The starting design was an antibody Fv directed at the RNA-binding protein KhpA.

Target sequence: MIADFVAQFAKLIASYPDDVRVEVKEGDETAEILLYANQSDIGKLIGKEGKMIGAIKTVISGCKAKDGMSYRINVEAIK

Starting design: VH: QVQLVQSGAEVKKPGASVKVSCKASGYNFTIYAMHWVRQAPGQGLEWMGYIFQLFDEIKYNEKFRGKATMTSDTSASTAYMELSSLRSDDTAVYYCARLNLPGFNKAYWGQGTTVTVSS VL: DIVMTQSPSTLSASVGDRVTITCKASQDNDGDLAWYQQKPGKAPKLLISDGSILASGVPSRFSGSGSGTEFTLTISSLQPDDFATYFCQQDDNFIHTFGQGTKLEIK

Predicted structure:
């Protein structure tokens, strides 16, 4: 599942992997992936040149061909 | 609340330099890139580059390499942009901004600093 | 380099009109398109992210759509507060490109 992939990917990056949570809000043809992470991990999820968040977006965009759902990511800090 | 507060307007003569400041508050300055954007009178927005402290990363739009120098003071949560060898076509409003990124759905802009270069 | 082309450059409309502004990118960038509103003497304000996500506090009469290289901003019923200049923007690994702007004027 795309949500499990996003969660596992974020946990590998995070200094606080236990704070990583992923929720999916599904609509008709679109789904929002809500990625929650510790505030101190936000910069790592963005990455140098924005390449980490860009890579996550690219993988998510590629999943439409597999299950027909358009996914969007929303990143939220938790404290 | 997130705020970006810039230094005041500047009037300069050709050949001078100017240093614009941008003080960030309400968030950890180091974990987001700070971008600089200029807007000449009556013109659109033009991206100049960014500084991203977490990774000691600075990148310039090639158009502004050698013209602009971006620095920061992490202890003061302040970004700086210095423009050198000013010409009349450097007259513009200069913004600092935390620009929108995929998955963040937020952007924050300074109020802008007007730099006027006239003889 | 990504080139962002907006159309129209200027749009005259009346309160209550439905208006549409188009932004074309020279390259596909996975829908990383934002729309900003700018009023004279003010900094830009984010309206739409990721092509279609409404920013906090933005009225629901604003909507974004599109994918690939072509995106639209729609205002379903124009209000007096909406007369401004609108810019699209794409992010490519922190390299940002803005469209030239669309000035929305009162008719």
């Amino acid at each position: 599942m795309i949500a499990d992939f996003v969660a596992q990917f974020a946990k590998l990056i995070a200094s606080y992997p236990d704070d990583v949570r992923v929720e999916v809000k599904e609509g008709d043809e679109t789904a929002e992936i809500l990625l929650y992470a510790n505030q101190s991990d936000i910069g790592k999820l963005i990455g140098k040149e924005g390449k980490m968040i860009g890579a996550i977006k690219t993988v998510i965009s590629g999943c439409k061909a597999k299950d027909g759902m358009s996914y969007r990511i929303n990143v939220e800090a938790i404290k | 609340q997130v705020q970006l507060v810039q230094s005041g307007a500047e009037v300069k003569k050709p050949g001078a330099s100017v240093k614009v400041s941008c003080k960030a508050s309400g968030y950890n300055f180091t974990i987001y890139a700070m971008h600089w954007v200029r807007q000449a009178p009556g013109q659109g927005l033009e991206w100049m580059g960014y500084i991203f402290q977490l990774f000691d990363e600075i990148k310039y739009n090639e158009k502004f390499r050698g013209k602009a120098t971006m620095t920061s003071d992490t202890s003061a949560s302040t970004a700086y942009m210095e423009l050198s060898s000013l010409r009349s076509d450097d007259t513009a409003v200069y913004y600092c901004a935390r620009l929108n990124l995929p998955g963040f759905n937020k952007a924050y802009w300074g109020q802008g600093t007007t730099v006027t270069v006239s003889s | 380099d990504i080139v962002m082309t907006q159309s129209p450059s200027t749009l005259s409309a009346s309160v209550g009109d439905r208006v549409t502004i188009t932004c074309k990118a020279s390259q596909d960038n996975d829908g990383d398109l934002a729309w900003y509103q700018q009023k004279p003497g003010k900094a830009p304000k984010l309206l739409i992210s990721d092509g279609s996500i409404l920013a906090s506090g933005v009225p629901s009469r604003f909507s974004g759509s599109g994918s690939g290289t072509e995106f639209t901003l729609t205002i379903s019923s124009l209000q007096p507060d909406d007369f401004a200049t609108y810019f699209c923007q794409q992010d490519d690994n922190f390299i940002h490109t803005f469209g030239q702007g669309t000035k929305l004027e009162i008719k």

All structures and binding changes were computational predictions, not laboratory measurements. Numbering is sequential along each chain rather than by an antibody scheme.

Heavy-chain Y32, F52, L101 and F104 gathered around target I46, on a helix, while heavy-chain G103 made a backbone-to-backbone hydrogen bond with V75 on a target strand. Heavy-chain K59 paired with target E49. Light-chain D32 and D50 formed salt bridges with target K57, and light-chain S52 and I53 met target R72.

## Design 1: heavy-chain F55G and P102F

Heavy-chain F55 had rested on target G47 and K48, while P102 had grazed target I53 and K57. Introducing F55G and P102F greatly impaired predicted binding. No reliable pose emerged, so contacts could not explain the loss, and the starting design remained the parent sequence.

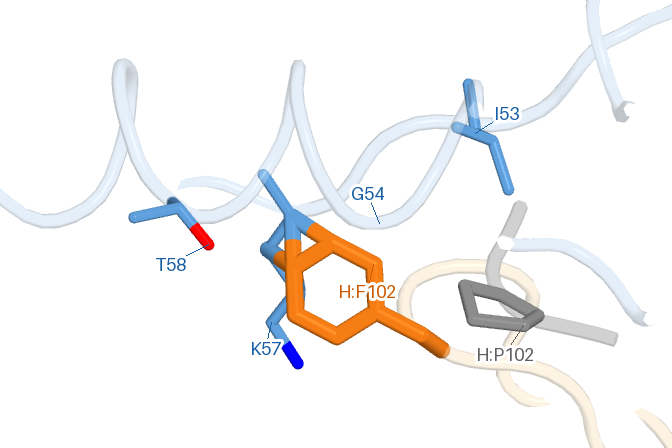
Heavy-chain P102F, with the old side chain gray, the new one orange, and target I53, G54, K57 and T58 blue. Here and below, any dashes link polar atoms that lie close in one sampled model; the description keeps to bonds found in a majority of the models.

## Design 2: light-chain I53F

Light-chain I53 had lain against target R72. When I53F was modeled, the complex was stabilized, and this became the parent sequence. The ring kept R72 and reached target T30, while light-chain S49 and D50 also engaged R72. A broad aromatic face probably covered these strands better.

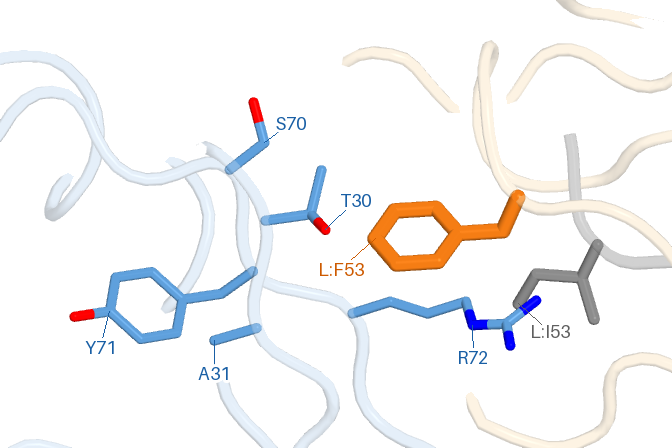
Light-chain I53F beside target T30, Y71 and R72.

## Design 3: heavy-chain P102F

Heavy-chain P102 now sat against target I53 and K57. With P102F applied alone, predicted binding fell steeply. The phenylalanine lay on target I46 and G50, and heavy-chain Y32 and L101 lost I46, suggesting that the ring displaced its neighbors.

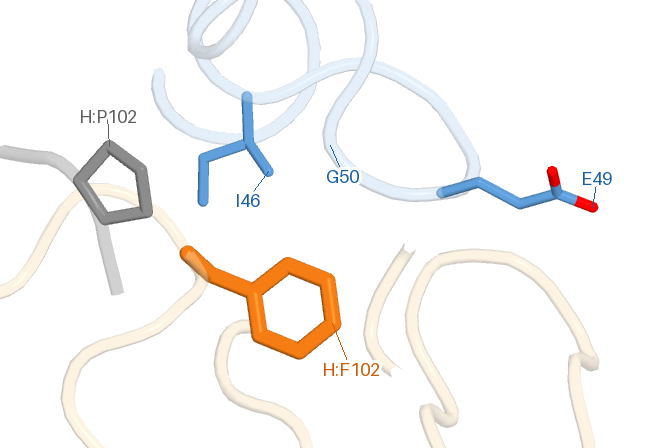
Heavy-chain P102F near target I46, E49 and G50, with the old binder overlaid on the new pose.

## Design 4: light-chain D50E and F53M

Light-chain D50 had formed salt bridges with target K57 and R72, and F53 had covered target T30 and R72. For the D50E and F53M variant, predicted binding deteriorated. Glutamate only brushed the two basic residues, and methionine kept R72 but lost T30. Either mutation could have been responsible.

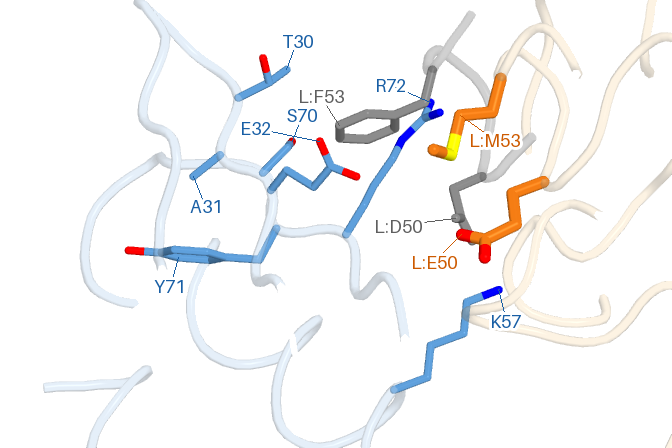
Light-chain D50E and F53M with target T30, K57 and R72.

## Design 5: heavy-chain L101F

Heavy-chain L101 had touched target I46. The L101F mutation enhanced predicted binding and was carried forward. Phenylalanine spanned target I46 and I53, probably filling this hydrophobic patch more fully, although heavy-chain Y32 lost target I42 and light-chain F94 lost I46.

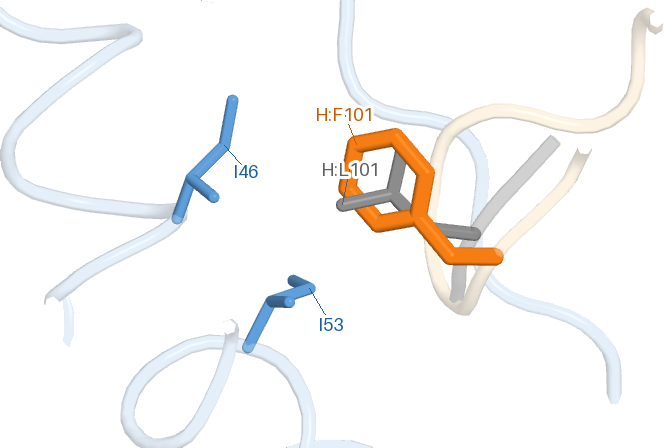
Heavy-chain L101F with target I46 and I53.

## Design 6: light-chain D32Y and A55E

Light-chain D32 by now only skimmed target K57, and A55 had no consistent partner. When D32Y and A55E were modeled, the complex was stabilized, and both joined the parent sequence. Tyrosine lay against K57, and glutamate formed a salt bridge with target R72. Aromatic packing along the lysine and charge pairing were both plausible benefits, but neither was tested alone.

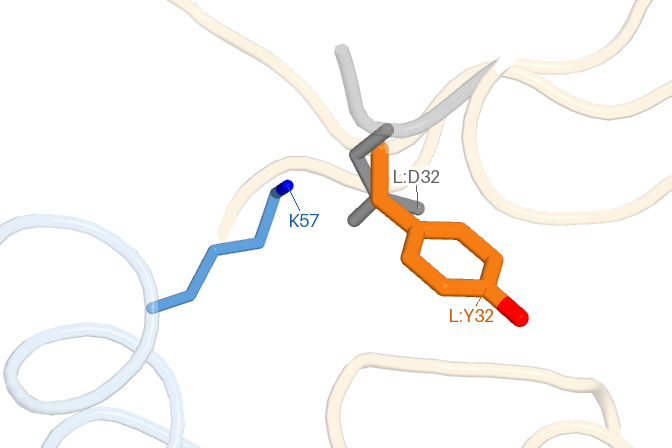
Light-chain D32Y beside target K57.

## Design 7: heavy-chain G103K

Heavy-chain G103 had bonded to the backbone of target V75. Once G103K was applied, predicted binding dropped sharply. That bond disappeared, lysine scarcely reached target N74, and heavy-chain F104 lost target I42. A side chain here probably kept the loop from approaching the strand.

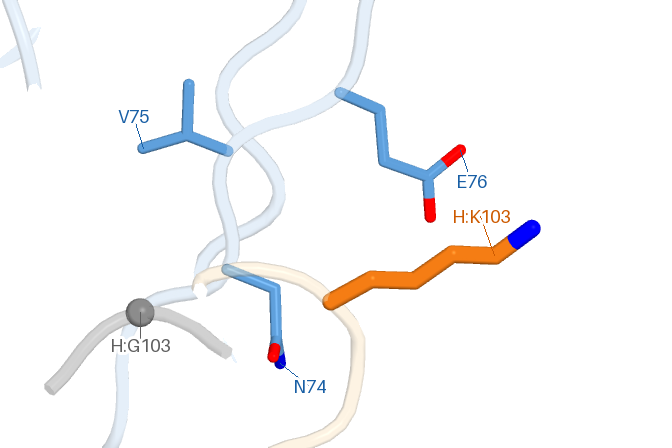
Heavy-chain G103K near target N74, V75 and E76, with the old binder overlaid on the new pose.

## Design 8: heavy-chain P102S and light-chain G31D

Heavy-chain P102 had leaned on target K57, which light-chain G31 only grazed. For the variant with P102S and G31D, predicted binding deteriorated severely. Serine retained K57 and aspartate brushed target K64, but heavy-chain F101 lost target I46. A loosened loop was one possible cause, though this design could not separate the mutations.

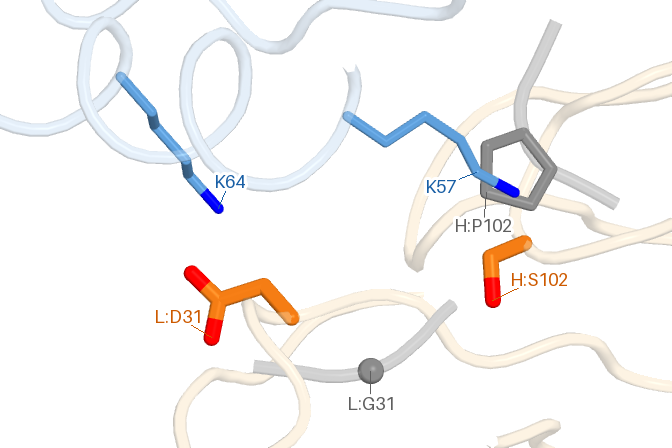
Heavy-chain P102S and light-chain G31D with target K57 and K64, the old binder overlaid on the new pose.

## Design 9: light-chain F53M

Light-chain F53 had come to cover target T30 through E32 and S70 through R72. Changing it by F53M greatly impaired predicted binding. Methionine found no lasting contact, heavy-chain G103 lost its bond to target V75, and F104 left target I42 and I46. The ring may have helped position the whole binder.

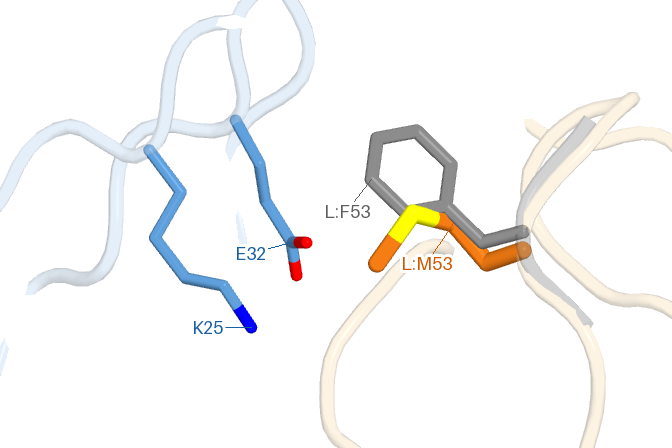
Light-chain F53M with target K25 and E32, the old binder overlaid on the new pose.

## Design 10: heavy-chain P102G

Heavy-chain P102 had rested against target K57. When P102G was modeled, the complex was strongly destabilized. Glycine hardly met K57, and despite some new contacts elsewhere, heavy-chain F101 lost target I46 and G103 lost its bond to target V75. Added flexibility probably cost the loop its shape.

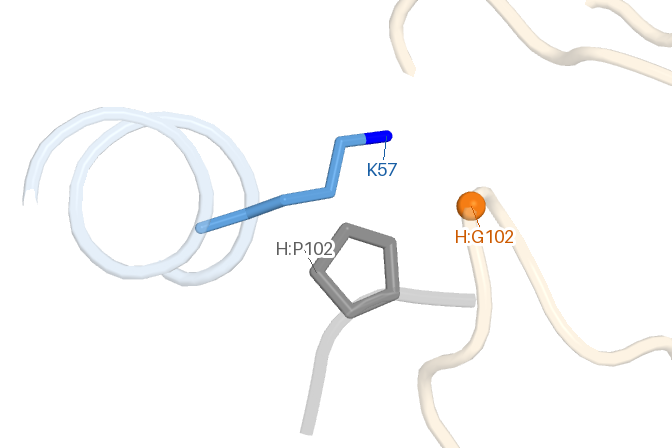
Heavy-chain P102G near target K57, with the old binder overlaid on the new pose.

## Design 11: heavy-chain P102S and N105S

Heavy-chain P102 had contacted target K57, while N105 had lain on target R72 and hydrogen-bonded to the I73 backbone. With P102S and N105S applied, predicted binding went far down. S102 added a hydrogen bond to K57, and S105 traded the asparagine's contacts for a bond from its backbone to target N74. Both mutations may have disturbed the loop's seating.

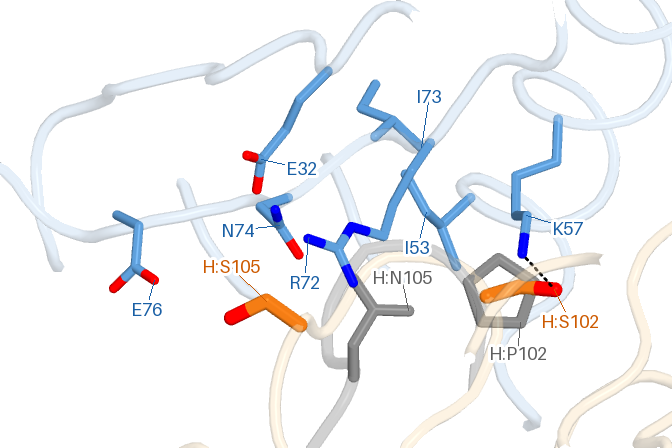
Heavy-chain P102S and N105S with target K57, R72, I73 and N74.

## Design 12: heavy-chain Y50A

Heavy-chain Y50 had made only glancing contact with target E49. For the Y50A variant, predicted binding worsened. Alanine had no stable partner, and heavy-chain E57 lost its hydrogen bond to the E49 backbone. The tyrosine may have supported neighboring binder residues.

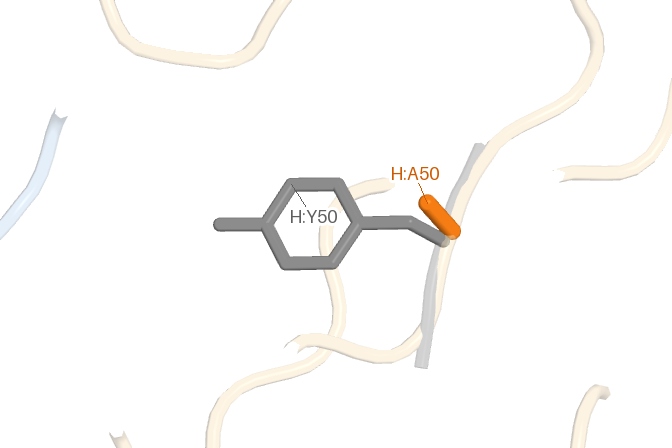
Heavy-chain Y50A, with the old binder overlaid on the new pose and no target residue near enough to draw.

## Design 13: heavy-chain N105T

Heavy-chain N105 had engaged target R72 and the I73 backbone. The N105T mutation brought a large impairment in predicted binding. Threonine kept R72 but hydrogen-bonded to target N74 in place of I73. Its shorter, branched side chain probably could not reproduce the asparagine's geometry.

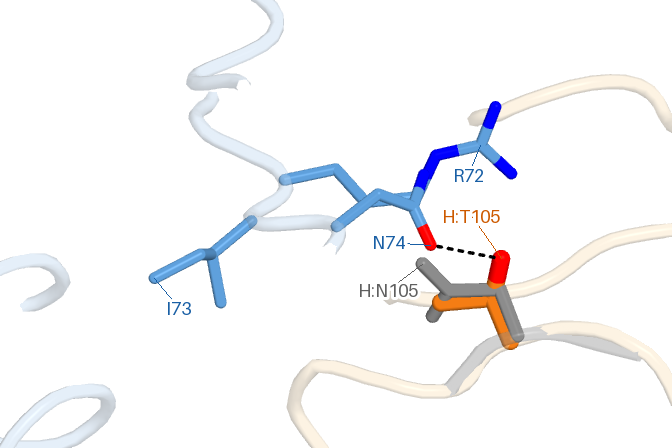
Heavy-chain N105T with target R72, I73 and N74.

## Design 14: heavy-chain G103N and light-chain D50I

Heavy-chain G103 had bonded to target V75, and light-chain D50 had paired with target K57 and touched R72. When G103N and D50I were modeled, the complex was greatly destabilized. The pose shifted, with asparagine bonding to target E76 and isoleucine lying on target E32 and R72. Losing the backbone bond, the salt bridge or both was the likely cause.

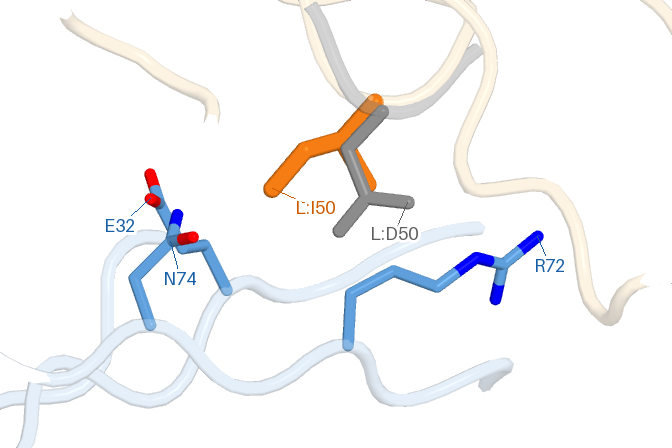
Light-chain D50I near target E32, R72 and N74, with the old binder overlaid on the new pose.

## Design 15: heavy-chain I31V

Heavy-chain I31 had touched target I42. With I31V applied, predicted binding stayed about flat, and the parent sequence was retained. Valine made the same contact, so the extra carbon appeared dispensable.

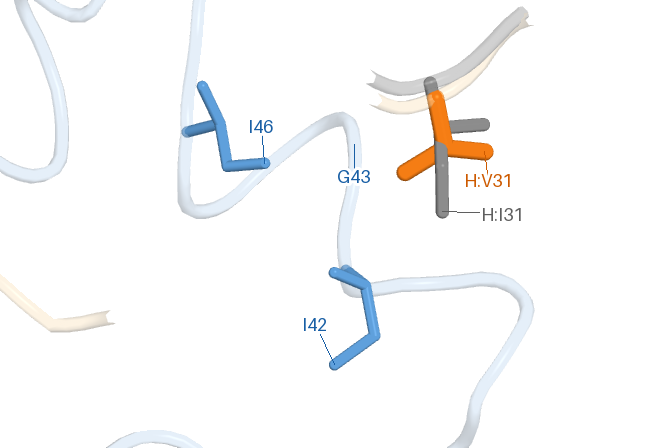
Heavy-chain I31V with target I42, G43 and I46.

## Design 16: heavy-chain P102S

Heavy-chain P102 had sat against target K57. For P102S alone, predicted binding deteriorated greatly. Serine kept that contact and added a hydrogen bond, but light-chain D50 lost its salt bridge to K57 and heavy-chain F104 lost target I42. The new bond apparently could not replace proline's backbone constraint.

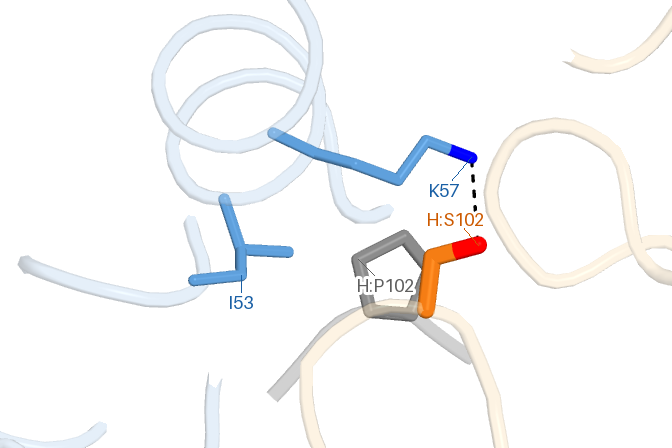
Heavy-chain P102S with target I53 and K57.

## The final design

Design 6 was the best overall, carrying heavy-chain L101F and light-chain D32Y, I53F and A55E. Its predicted binding was far better than the starting design's, and its interface was modeled with confidence.

Final sequence: VH: QVQLVQSGAEVKKPGASVKVSCKASGYNFTIYAMHWVRQAPGQGLEWMGYIFQLFDEIKYNEKFRGKATMTSDTSASTAYMELSSLRSDDTAVYYCARLNFPGFNKAYWGQGTTVTVSS VL: DIVMTQSPSTLSASVGDRVTITCKASQDNDGYLAWYQQKPGKAPKLLISDGSFLESGVPSRFSGSGSGTEFTLTISSLQPDDFATYFCQQDDNFIHTFGQGTKLEIK

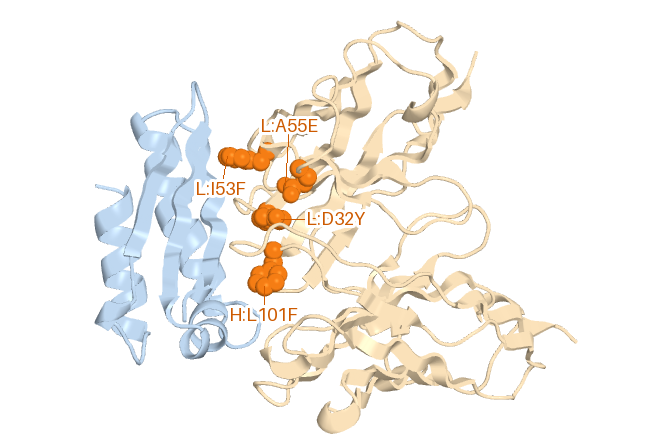
The whole final complex, with the target pale blue, the binder pale orange and the mutated side chains as orange spheres.

## What KhpA wanted from a binder

The predictions favored aromatic cover on two surfaces: heavy-chain F101 and F104 over the helical patch of target I42, I46 and I53, and light-chain F53 across the strands around target T30 and R72. Target K57 and R72 suited acidic and aromatic partners, namely light-chain D50 and the jointly introduced Y32 and E55.

They also favored a precisely shaped heavy-chain CDR-H3, with proline at 102, glycine at 103 bonding to target V75, and asparagine at 105 reaching the target I73 backbone. Heavy-chain Y50 was worth keeping despite little direct contact, whereas heavy-chain position 31 accepted either isoleucine or valine.

The changes they argued against were replacing that proline, giving that glycine a side chain, shortening that asparagine, and exchanging light-chain F53 for methionine. New hydrogen bonds did not rescue predicted binding when these loop residues were changed.